# Shaping a nanobody against a Roseibium protein

The target is a Tat pathway signal sequence domain protein from Roseibium, possibly a single domain of it. The binder is a 118-residue nanobody.

Target sequence: MFLLLMSCLTAEAQDGRPADRFDLQLNRLSPSGQGCLMTFVVRNGLPARLEKSAFEMVIFNGEGLVERMTVFDFGALPAGKTVVRQFEMQNMACEGIGRILVNGAKACTGEGIAPDTCIDALTAESRAEVPFGS

Starting nanobody: EVQLVESGGGLVQPGGSLRLSCAASDYDISNDPVGWYRQAPGKGREFVAAISSSGRTLYADSVKGRFTISRDNSKNTVYLQMNSLRAEDTAVYYCAADGPGRPQYLYWGQGTQVTVSS

This is the structural model for those sequences.
């Protein structure tokens, strides 16, 4: 009777990151006129190209109160790629932003990608002085 | 260019109701969040309510349970149903919406006056 040892191998991303994640990093807030330029570093760690990726964001002011709901559209993202996306917020100074929340997905589409995949696989972090999470 | 026009303001007694409308032209706002804000005399502009493109709503604590935001995409219009109005709701009410593309630009209407007084 032959005993087959089944090893559970976890799939790991080539760069040491876990497979099947959608990584979203708030990298920098830069003053831009009377507005704020937000820089994100985005990695599509999902096994498929995303044709659309967009999230509803809630921006809180320095007093912790809701200031604005907006959509950041990251667009099409090749599988396994890290890209930089920027959003310039007009009439919203960087120093007036207290926190940014990922409130849900606006769009998450791709071959074999369910609508909730992007939010379920989301890892959010901040390298700026403003907290960013879900 | 996104143009937003508020209407439906007026004078109302405490406990009364008003329905504000925010009609958009030159841009289909059905794919974007829309917010209502208000500014009372001598105060800063404050958040009242928002509705996402998917219909998710947020409310300021001071209006939750009394105000309802909704959208009618066939009319390119967002509404604020205001019930159980109080004197402290007296303000100019503005709607605001994101516009397309980059930069991420917040477009404002001209405002509509709501006065709650006996």
């Amino acid at each position: 009777m032959f005993l087959l040892l089944m090893s559970c191998l976890t799939a790991e991303a080539q760069d040491g990151r876990p497979a099947d994640r959608f990584d979203l990093q708030l990298n920098r807030l830069s003053p831009s006129g009377q507005g704020c330029l937000m820089t994100f570093v985005v990695r599509n760690g999902l096994p498929a190209r995303l044709e659309k990726s967009a999230f509803e964001m809630v921006i809180f002011n320095g007093e912790g109160l809701v200031e604005r709901m907006t959509v950041f559209d990251f667009g099409a993202l090749p599988a396994g790629k890290t890209v930089v996306r920027q959003f310039e917020m007009q009439n919203m100074a960087c120093e007036g932003i207290g926190r940014i929340l990922v409130n849900g997905a606006k769009a998450c589409t791709g071959e074999g990608i369910a609508p909730d995949t992007c939010i379920d696989a989301l890892t959010a972090e901040s390298r700026a002085e403003v907290p960013f999470g879900s | 260019e996104v143009q937003l026009v508020e209407s439906g303001g007026g004078l109302v007694q405490p406990g009364g109701s008003l329905r504000l409308s925010c009609a958009a032209s030159d841009y289909d706002i059905s794919n974007d969040p829309v917010g209502w804000y208000r500014q009372a005399p001598g105060k800063g502009r404050e958040f009242v309510a928002a509705i996402s493109s998917s219909g998710r709503t947020l409310y300021a604590d001071s209006v939750k349970g009394r105000f309802t935001i909704s959208r009618d995409n066939s009319k390119n219009t967002v509404y604020l149903q205001m019930n159980s109005l109080r004197a402290e709701d007296t303000a100019v009410y503005y709607c605001a919406a994101d516009g397309p593309g980059r930069p991420q630009y917040l477009y404002w209407g001209q405002g509509t006056q709501v006065t709650v007084s006996s």

The site lies mostly on the target's strands, where nonpolar Met69, Val71 and Phe72 mix with charged Glu56, Arg68 and Lys106. Numbering is sequential along each chain, without an antibody scheme.

All structures and outcomes here come from computation rather than measurement. Each candidate makes changes to the binder and is compared with the baseline, the best design so far.

## Candidate 1

Is Ser53Glu with Arg102Thr a gain, a loss or neutral for binding?

Neutral, by prediction, so the baseline stays. In CDR2, Glu53 rests against target Lys106 as serine does, but brings its negative charge near target Glu56, so attraction and repulsion may offset each other. In CDR3, Thr102 gives up a hydrogen bond to the backbone of target Gln86.

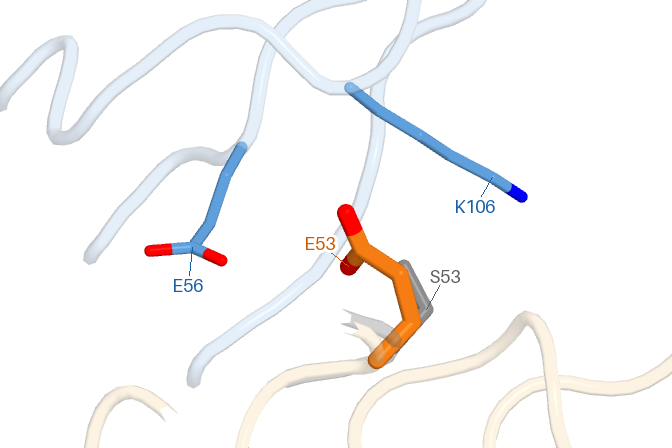
Ser53Glu beside Glu56 and Lys106, with the old side chain gray, the new one orange and target residues blue. Here and below, any dashes link polar atoms that lie close in one sampled model; the description keeps to bonds found in a majority of the models.

## Candidate 2

Would Ile51Trp with Arg102Tyr be worth keeping?

No, predicted binding declines sharply. CDR2's Ile51 only grazes target Met69, and tryptophan finds no lasting contact. Tyr102 trades target Gln86 for Arg85 and the Asp73 backbone. Despite some new contacts, binder Ser52 loses its hydrogen bond to target Glu56, and binder Asp98 its salt bridge to target Arg68. Either bulky ring could be shifting the loops.

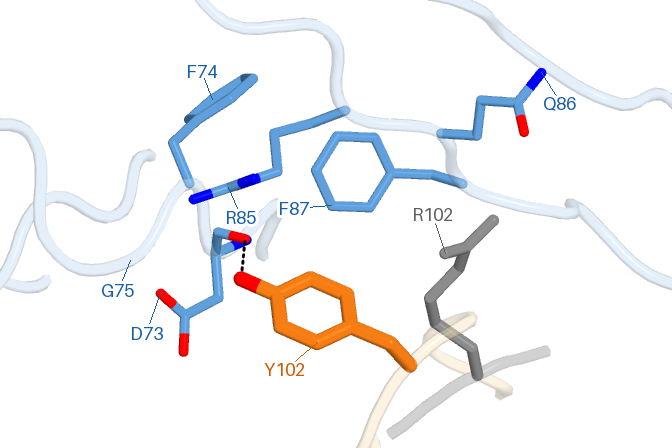
Arg102Tyr near target Asp73, Arg85 and Gln86.

## Candidate 3

Does the Ser52Tyr and Arg56Thr variant bind more tightly than the baseline?

No, modelled binding is much weaker. CDR2's Ser52 no longer bonds to target Glu56, which binder Arg56 also brushes in the baseline. The nanobody docks differently, with Tyr52 bonding to the backbone of target Asp20 and Thr56 to target Asp120. Tyrosine may be too large for serine's place, though neither change is tested alone.

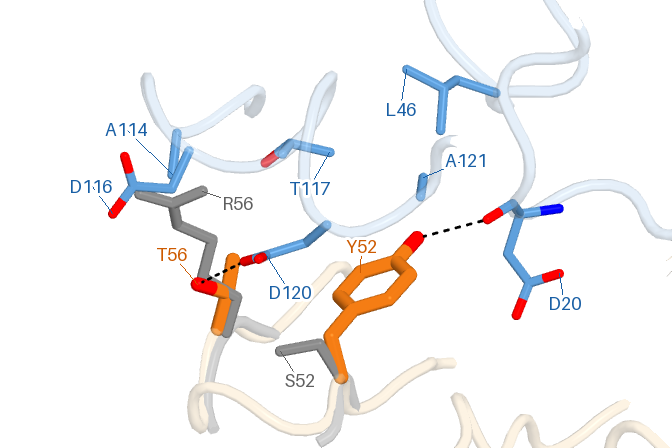
Ser52Tyr and Arg56Thr near target Asp20, Asp120 and Ala121, with the old binder laid onto the new pose.

## Candidate 4

Do Asn31Gln and Leu106Phe make the binder stick better?

No, predicted binding stays roughly level, and neither is kept. CDR1 position 31 bonds to target Lys106 through its backbone, which glutamine preserves. In CDR3, phenylalanine lies against target Arg68 as leucine does, suggesting that either nonpolar group serves.

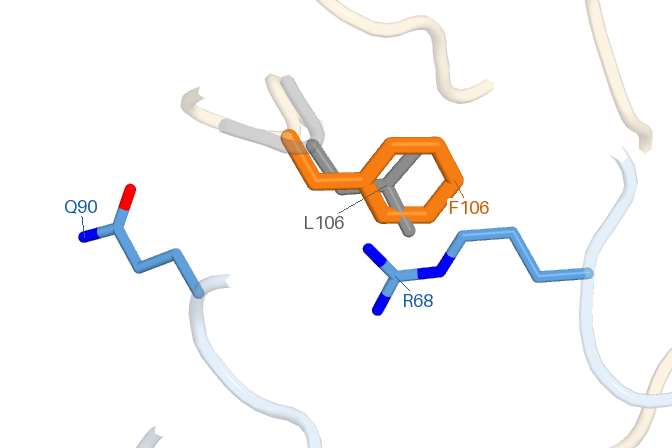
Leu106Phe beside target Arg68 and Gln90.

## Candidate 5

Does the Asp98Tyr and Tyr105Asn variant gain or lose affinity?

It loses a great deal of predicted affinity and cannot be placed reliably on the target. In the baseline's CDR3, Asp98 forms a salt bridge with target Arg68 and a hydrogen bond with Thr70, while binder Tyr105 leans on target Gln90. Losing the charge pair is a plausible cause, although both changes may contribute.

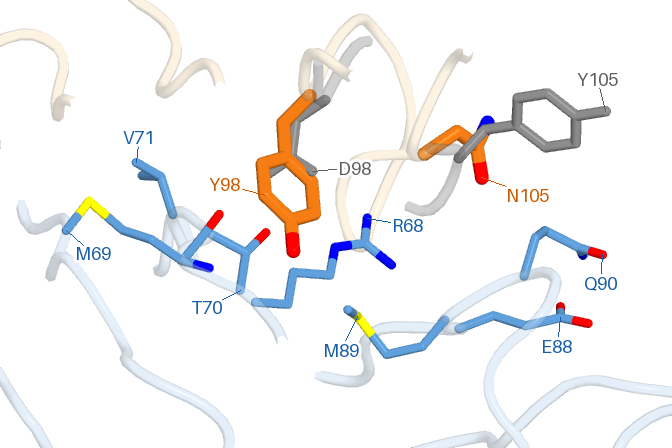
Asp98Tyr and Tyr105Asn laid onto the earlier pose, near target Arg68, Thr70 and Gln90.

## Candidate 6

Do Ser54Thr and Pro100Ser leave binding unchanged?

No, predicted binding goes up, and this becomes the baseline. Neither old residue holds a steady contact. Thr54 in CDR2 just reaches target Ala105 and Lys106, while Ser100 in CDR3 remains unengaged. The gains appear elsewhere: binder Ser52 settles against target Glu56, and binder Arg56 meets target Gly104 and bonds to the Ala105 backbone. The pair may help indirectly by reseating the loops.

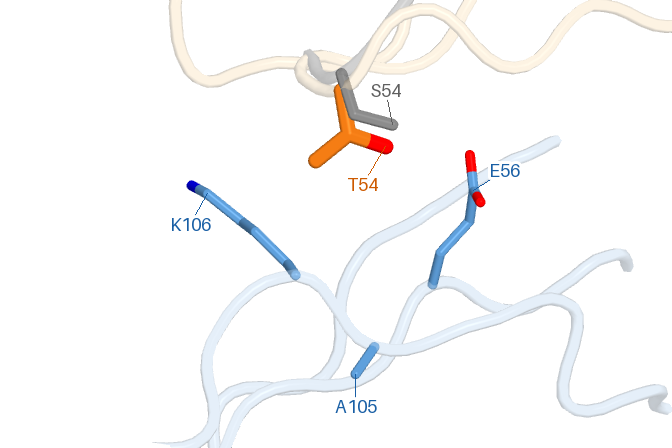
Ser54Thr near target Glu56, Ala105 and Lys106.

## Candidate 7

Is Leu58Pro with Asp98Gly a gain, a loss or neutral?

A large predicted loss. CDR2's Leu58 covers a hydrophobic patch of target Val58, Val66 and Met69, while binder Asp98 engages target Arg68, Met69 and Thr70. Neither replacement keeps a stable contact, and the pose changes. Proline and glycine probably remove both anchors, and may also disturb the backbone.

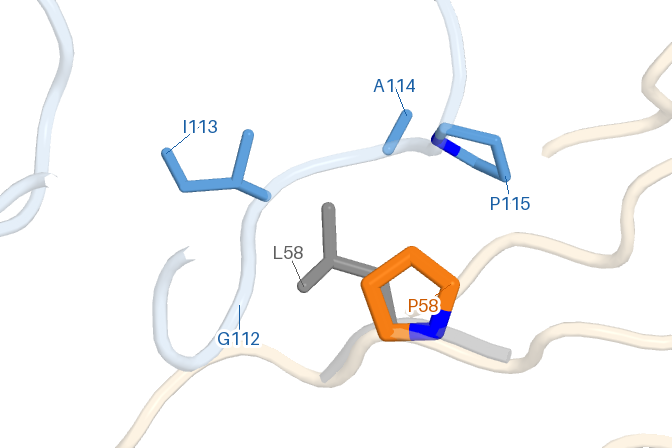
Leu58Pro near target Ile113, Ala114 and Pro115, with the old binder laid onto the new pose.

## Candidate 8

If Pro33Trp and Leu106Glu were adopted, would binding benefit?

No, it is expected to decline steeply, and no dependable pose emerges. CDR1's Pro33 sits against target Met69, Thr70 and Val71, where tryptophan may not fit. Glu106 could in principle pair with target Arg68, but it sacrifices leucine's nonpolar contact there.

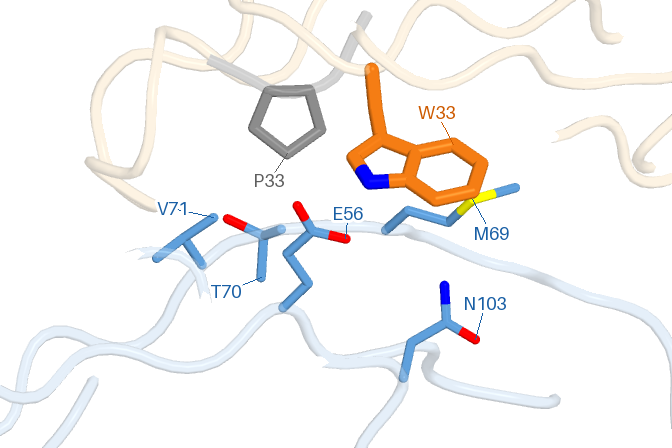
Pro33Trp beside target Met69, Thr70 and Val71.

## Candidate 9

Does the Pro33Val and Tyr105Lys variant bind more tightly than the baseline?

Yes, it is predicted to, and both changes carry forward. Compact, nonpolar Val33 stays against target Met69 and Thr70 but leaves Val71. Lys105 rests on target Gln90 as tyrosine does. Binder Phe47, Thr54 and Arg56 gain packing against target Glu67, Lys106 and Glu56, respectively. This suggests a closer overall fit, which cannot be credited to either change alone.

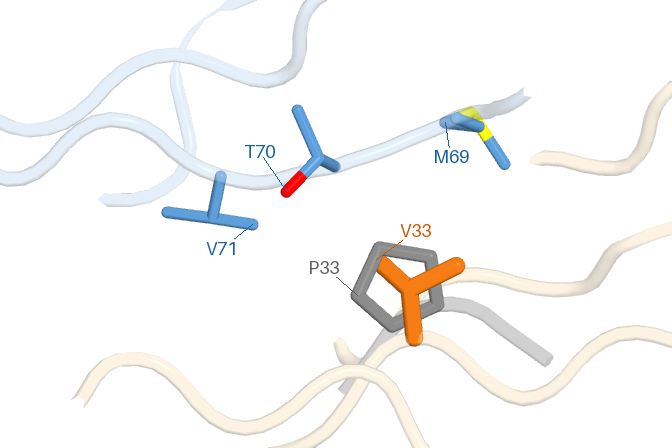
Pro33Val beside target Met69, Thr70 and Val71.

## Candidate 10

Do Leu58Val and Arg102Ser help the nanobody stick to the target?

Yes, computed binding improves, giving a new baseline. The binder's shorter Val58 keeps target Val66 and Met69 but loses the target's own Val58. Ser102 skims target Gln86, Phe87 and Glu88, where arginine skims only Gln86. Binder Ser52 now also meets target Met69. These small shifts do not clearly explain the gain.

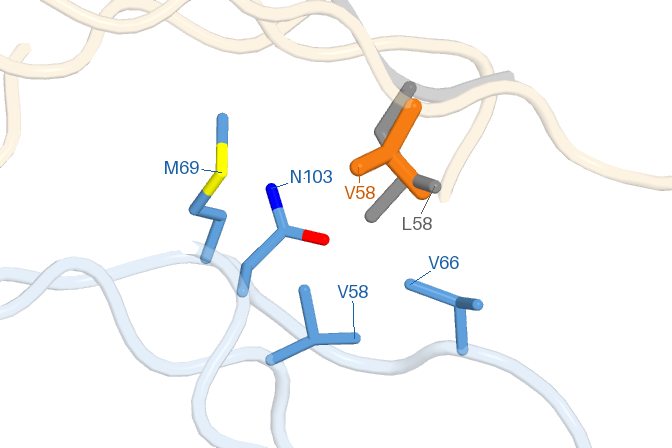
Leu58Val near target Val58, Val66 and Met69.

## Candidate 11

Is affinity gained or lost with Val58Lys and Gln104Asn?

Predicted affinity is lost, so the baseline stands. Lys58 keeps target Met69 and swaps Val66 for Val58, placing a charge on a hydrophobic patch. In CDR3, Asn104 retains most of glutamine's contacts but drops the backbone hydrogen bond to target Arg68 and the packing against Glu88. Binder Ser52 also leaves target Met69. The poorly matched charge is a possible cause.

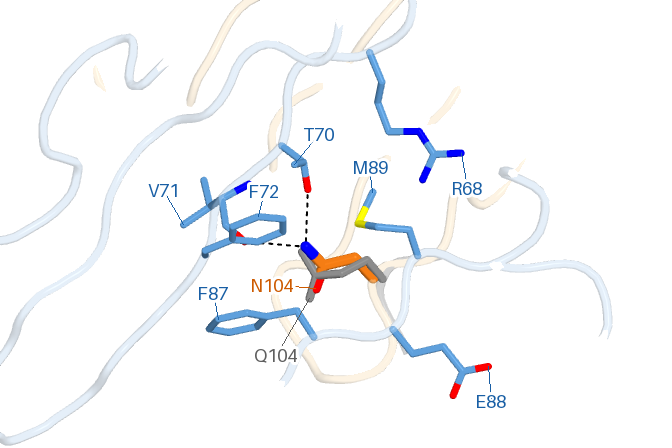
Gln104Asn among target Arg68, Thr70, Phe72 and Met89.

## Candidate 12

Do Asn31Asp and Gln104Ile leave binding unchanged?

Yes, predicted binding is about the same, and neither is adopted. Asp31 adds a salt bridge to target Lys106. Ile104 loses hydrogen bonds to target Arg68, Thr70 and Val71, but nestles against Phe72, Phe87 and Met89 and keeps the backbone pairing with Glu88 and Gln90. Binder Leu106 also picks up target Asn91. The new contacts may balance the lost bonds.

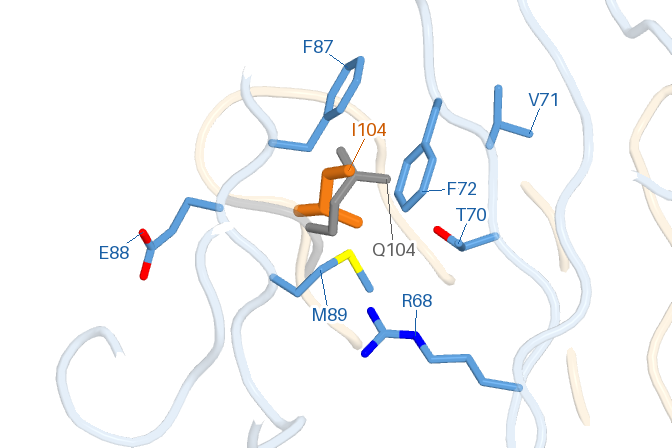
Gln104Ile among target Thr70, Phe72, Phe87 and Met89.

## Candidate 13

Do Arg56Leu and Ser100Ala amount to a gain, a loss or neither?

A large loss in predicted binding. The baseline's Arg56 forms a salt bridge with target Glu56, touches Gly104 and bonds to the Ala105 backbone. Leucine keeps only the packing against Glu56. Binder Ser100 by now rests on target Val71, a contact alanine lacks. Losing arginine's polar interactions probably matters, though its share is not isolated.

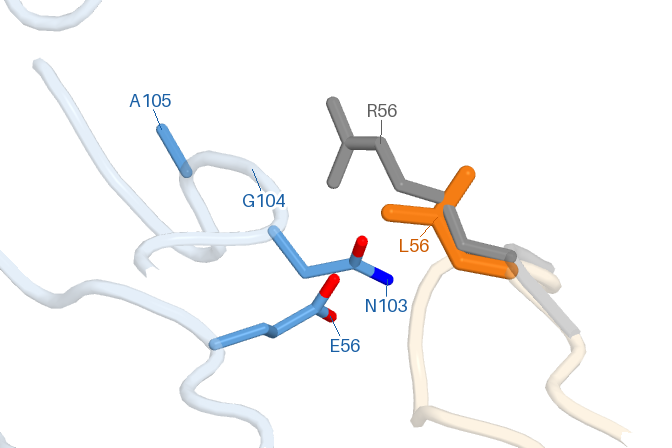
Arg56Leu near target Glu56, Gly104 and Ala105.

## Candidate 14

Would Ser102Pro with Gln104Ile be worth adopting?

Not especially, since modelled binding barely changes, and the baseline stays. Pro102 gives up serine's faint contacts. Ile104 again exchanges hydrogen bonds for hydrophobic packing while keeping its backbone pairing. Seeing this without Asp31 strengthens the inference that position 104 tolerates isoleucine.

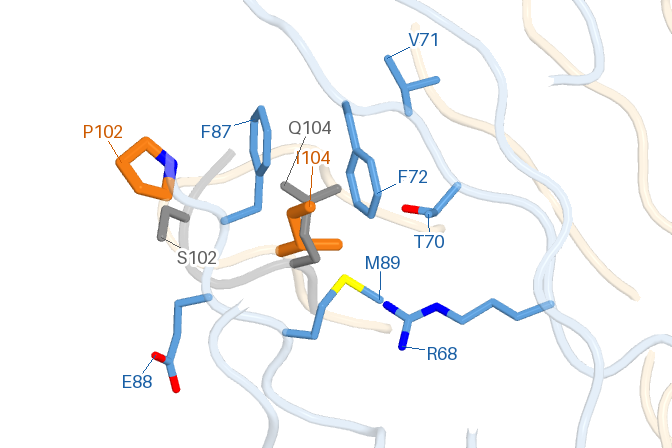
Gln104Ile and Ser102Pro, with target Phe72, Phe87, Glu88 and Met89.

## Candidate 15

Does the Ala50Asp and Ser53Glu variant bind more tightly than the baseline?

No, predicted binding is far weaker, and the pose becomes uncertain. CDR2's Ala50 lies against target Met69, a poor partner for aspartate's charge. Binder Ser53 only grazes target Lys106. Because Ser53Glu is tolerated in candidate 1, Ala50Asp is the likelier cause, although the surrounding sequence differs.

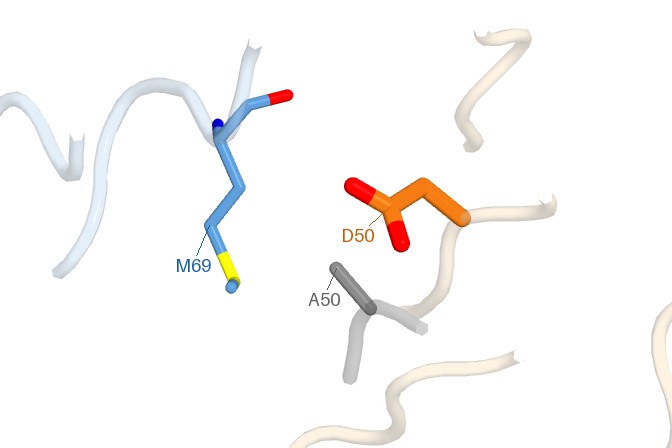
Ala50Asp beside target Met69.

## What this target wants

The best design is candidate 10, which carries Pro33Val, Ser54Thr, Leu58Val, Pro100Ser, Arg102Ser and Tyr105Lys. It is predicted to bind far better than the start, with a confidently modelled interface.

Final sequence: EVQLVESGGGLVQPGGSLRLSCAASDYDISNDVVGWYRQAPGKGREFVAAISSTGRTVYADSVKGRFTISRDNSKNTVYLQMNSLRAEDTAVYYCAADGSGSPQKLYWGQGTQVTVSS

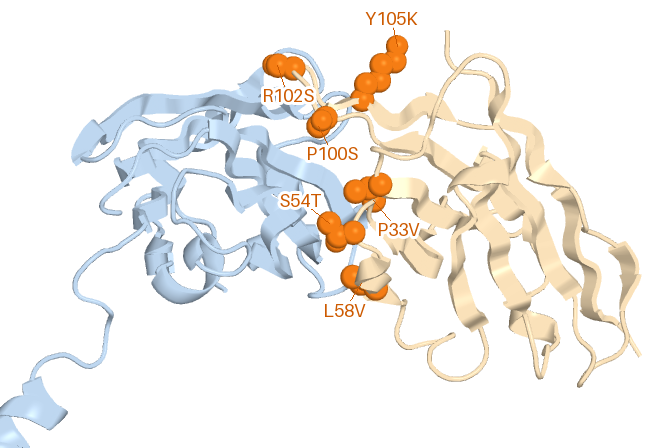
The final complex, with the target pale blue, the binder pale orange and side chains that differ from the start as orange spheres.

Around target Met69, the predictions favor compact, nonpolar binder residues: Val33, Ala50 and Val58, with framework Phe47 covering target Val66. They also favor matched polar partners. Binder Asp98 holds target Arg68 and Thr70, while binder Ser52, Thr54 and Arg56 gather around target Glu56.

Binder position 104 pairs its backbone with target Glu88 and Gln90, and accepts glutamine or isoleucine against Phe72 and Met89. Binder positions 31 and 102 appear fairly tolerant.

Since the changes come in pairs, individual cautions remain inferences. The predictions favor avoiding large rings at binder positions 33, 51 and 52, charges at 50 and 58, proline at 58, and the loss of Arg56 or Asp98.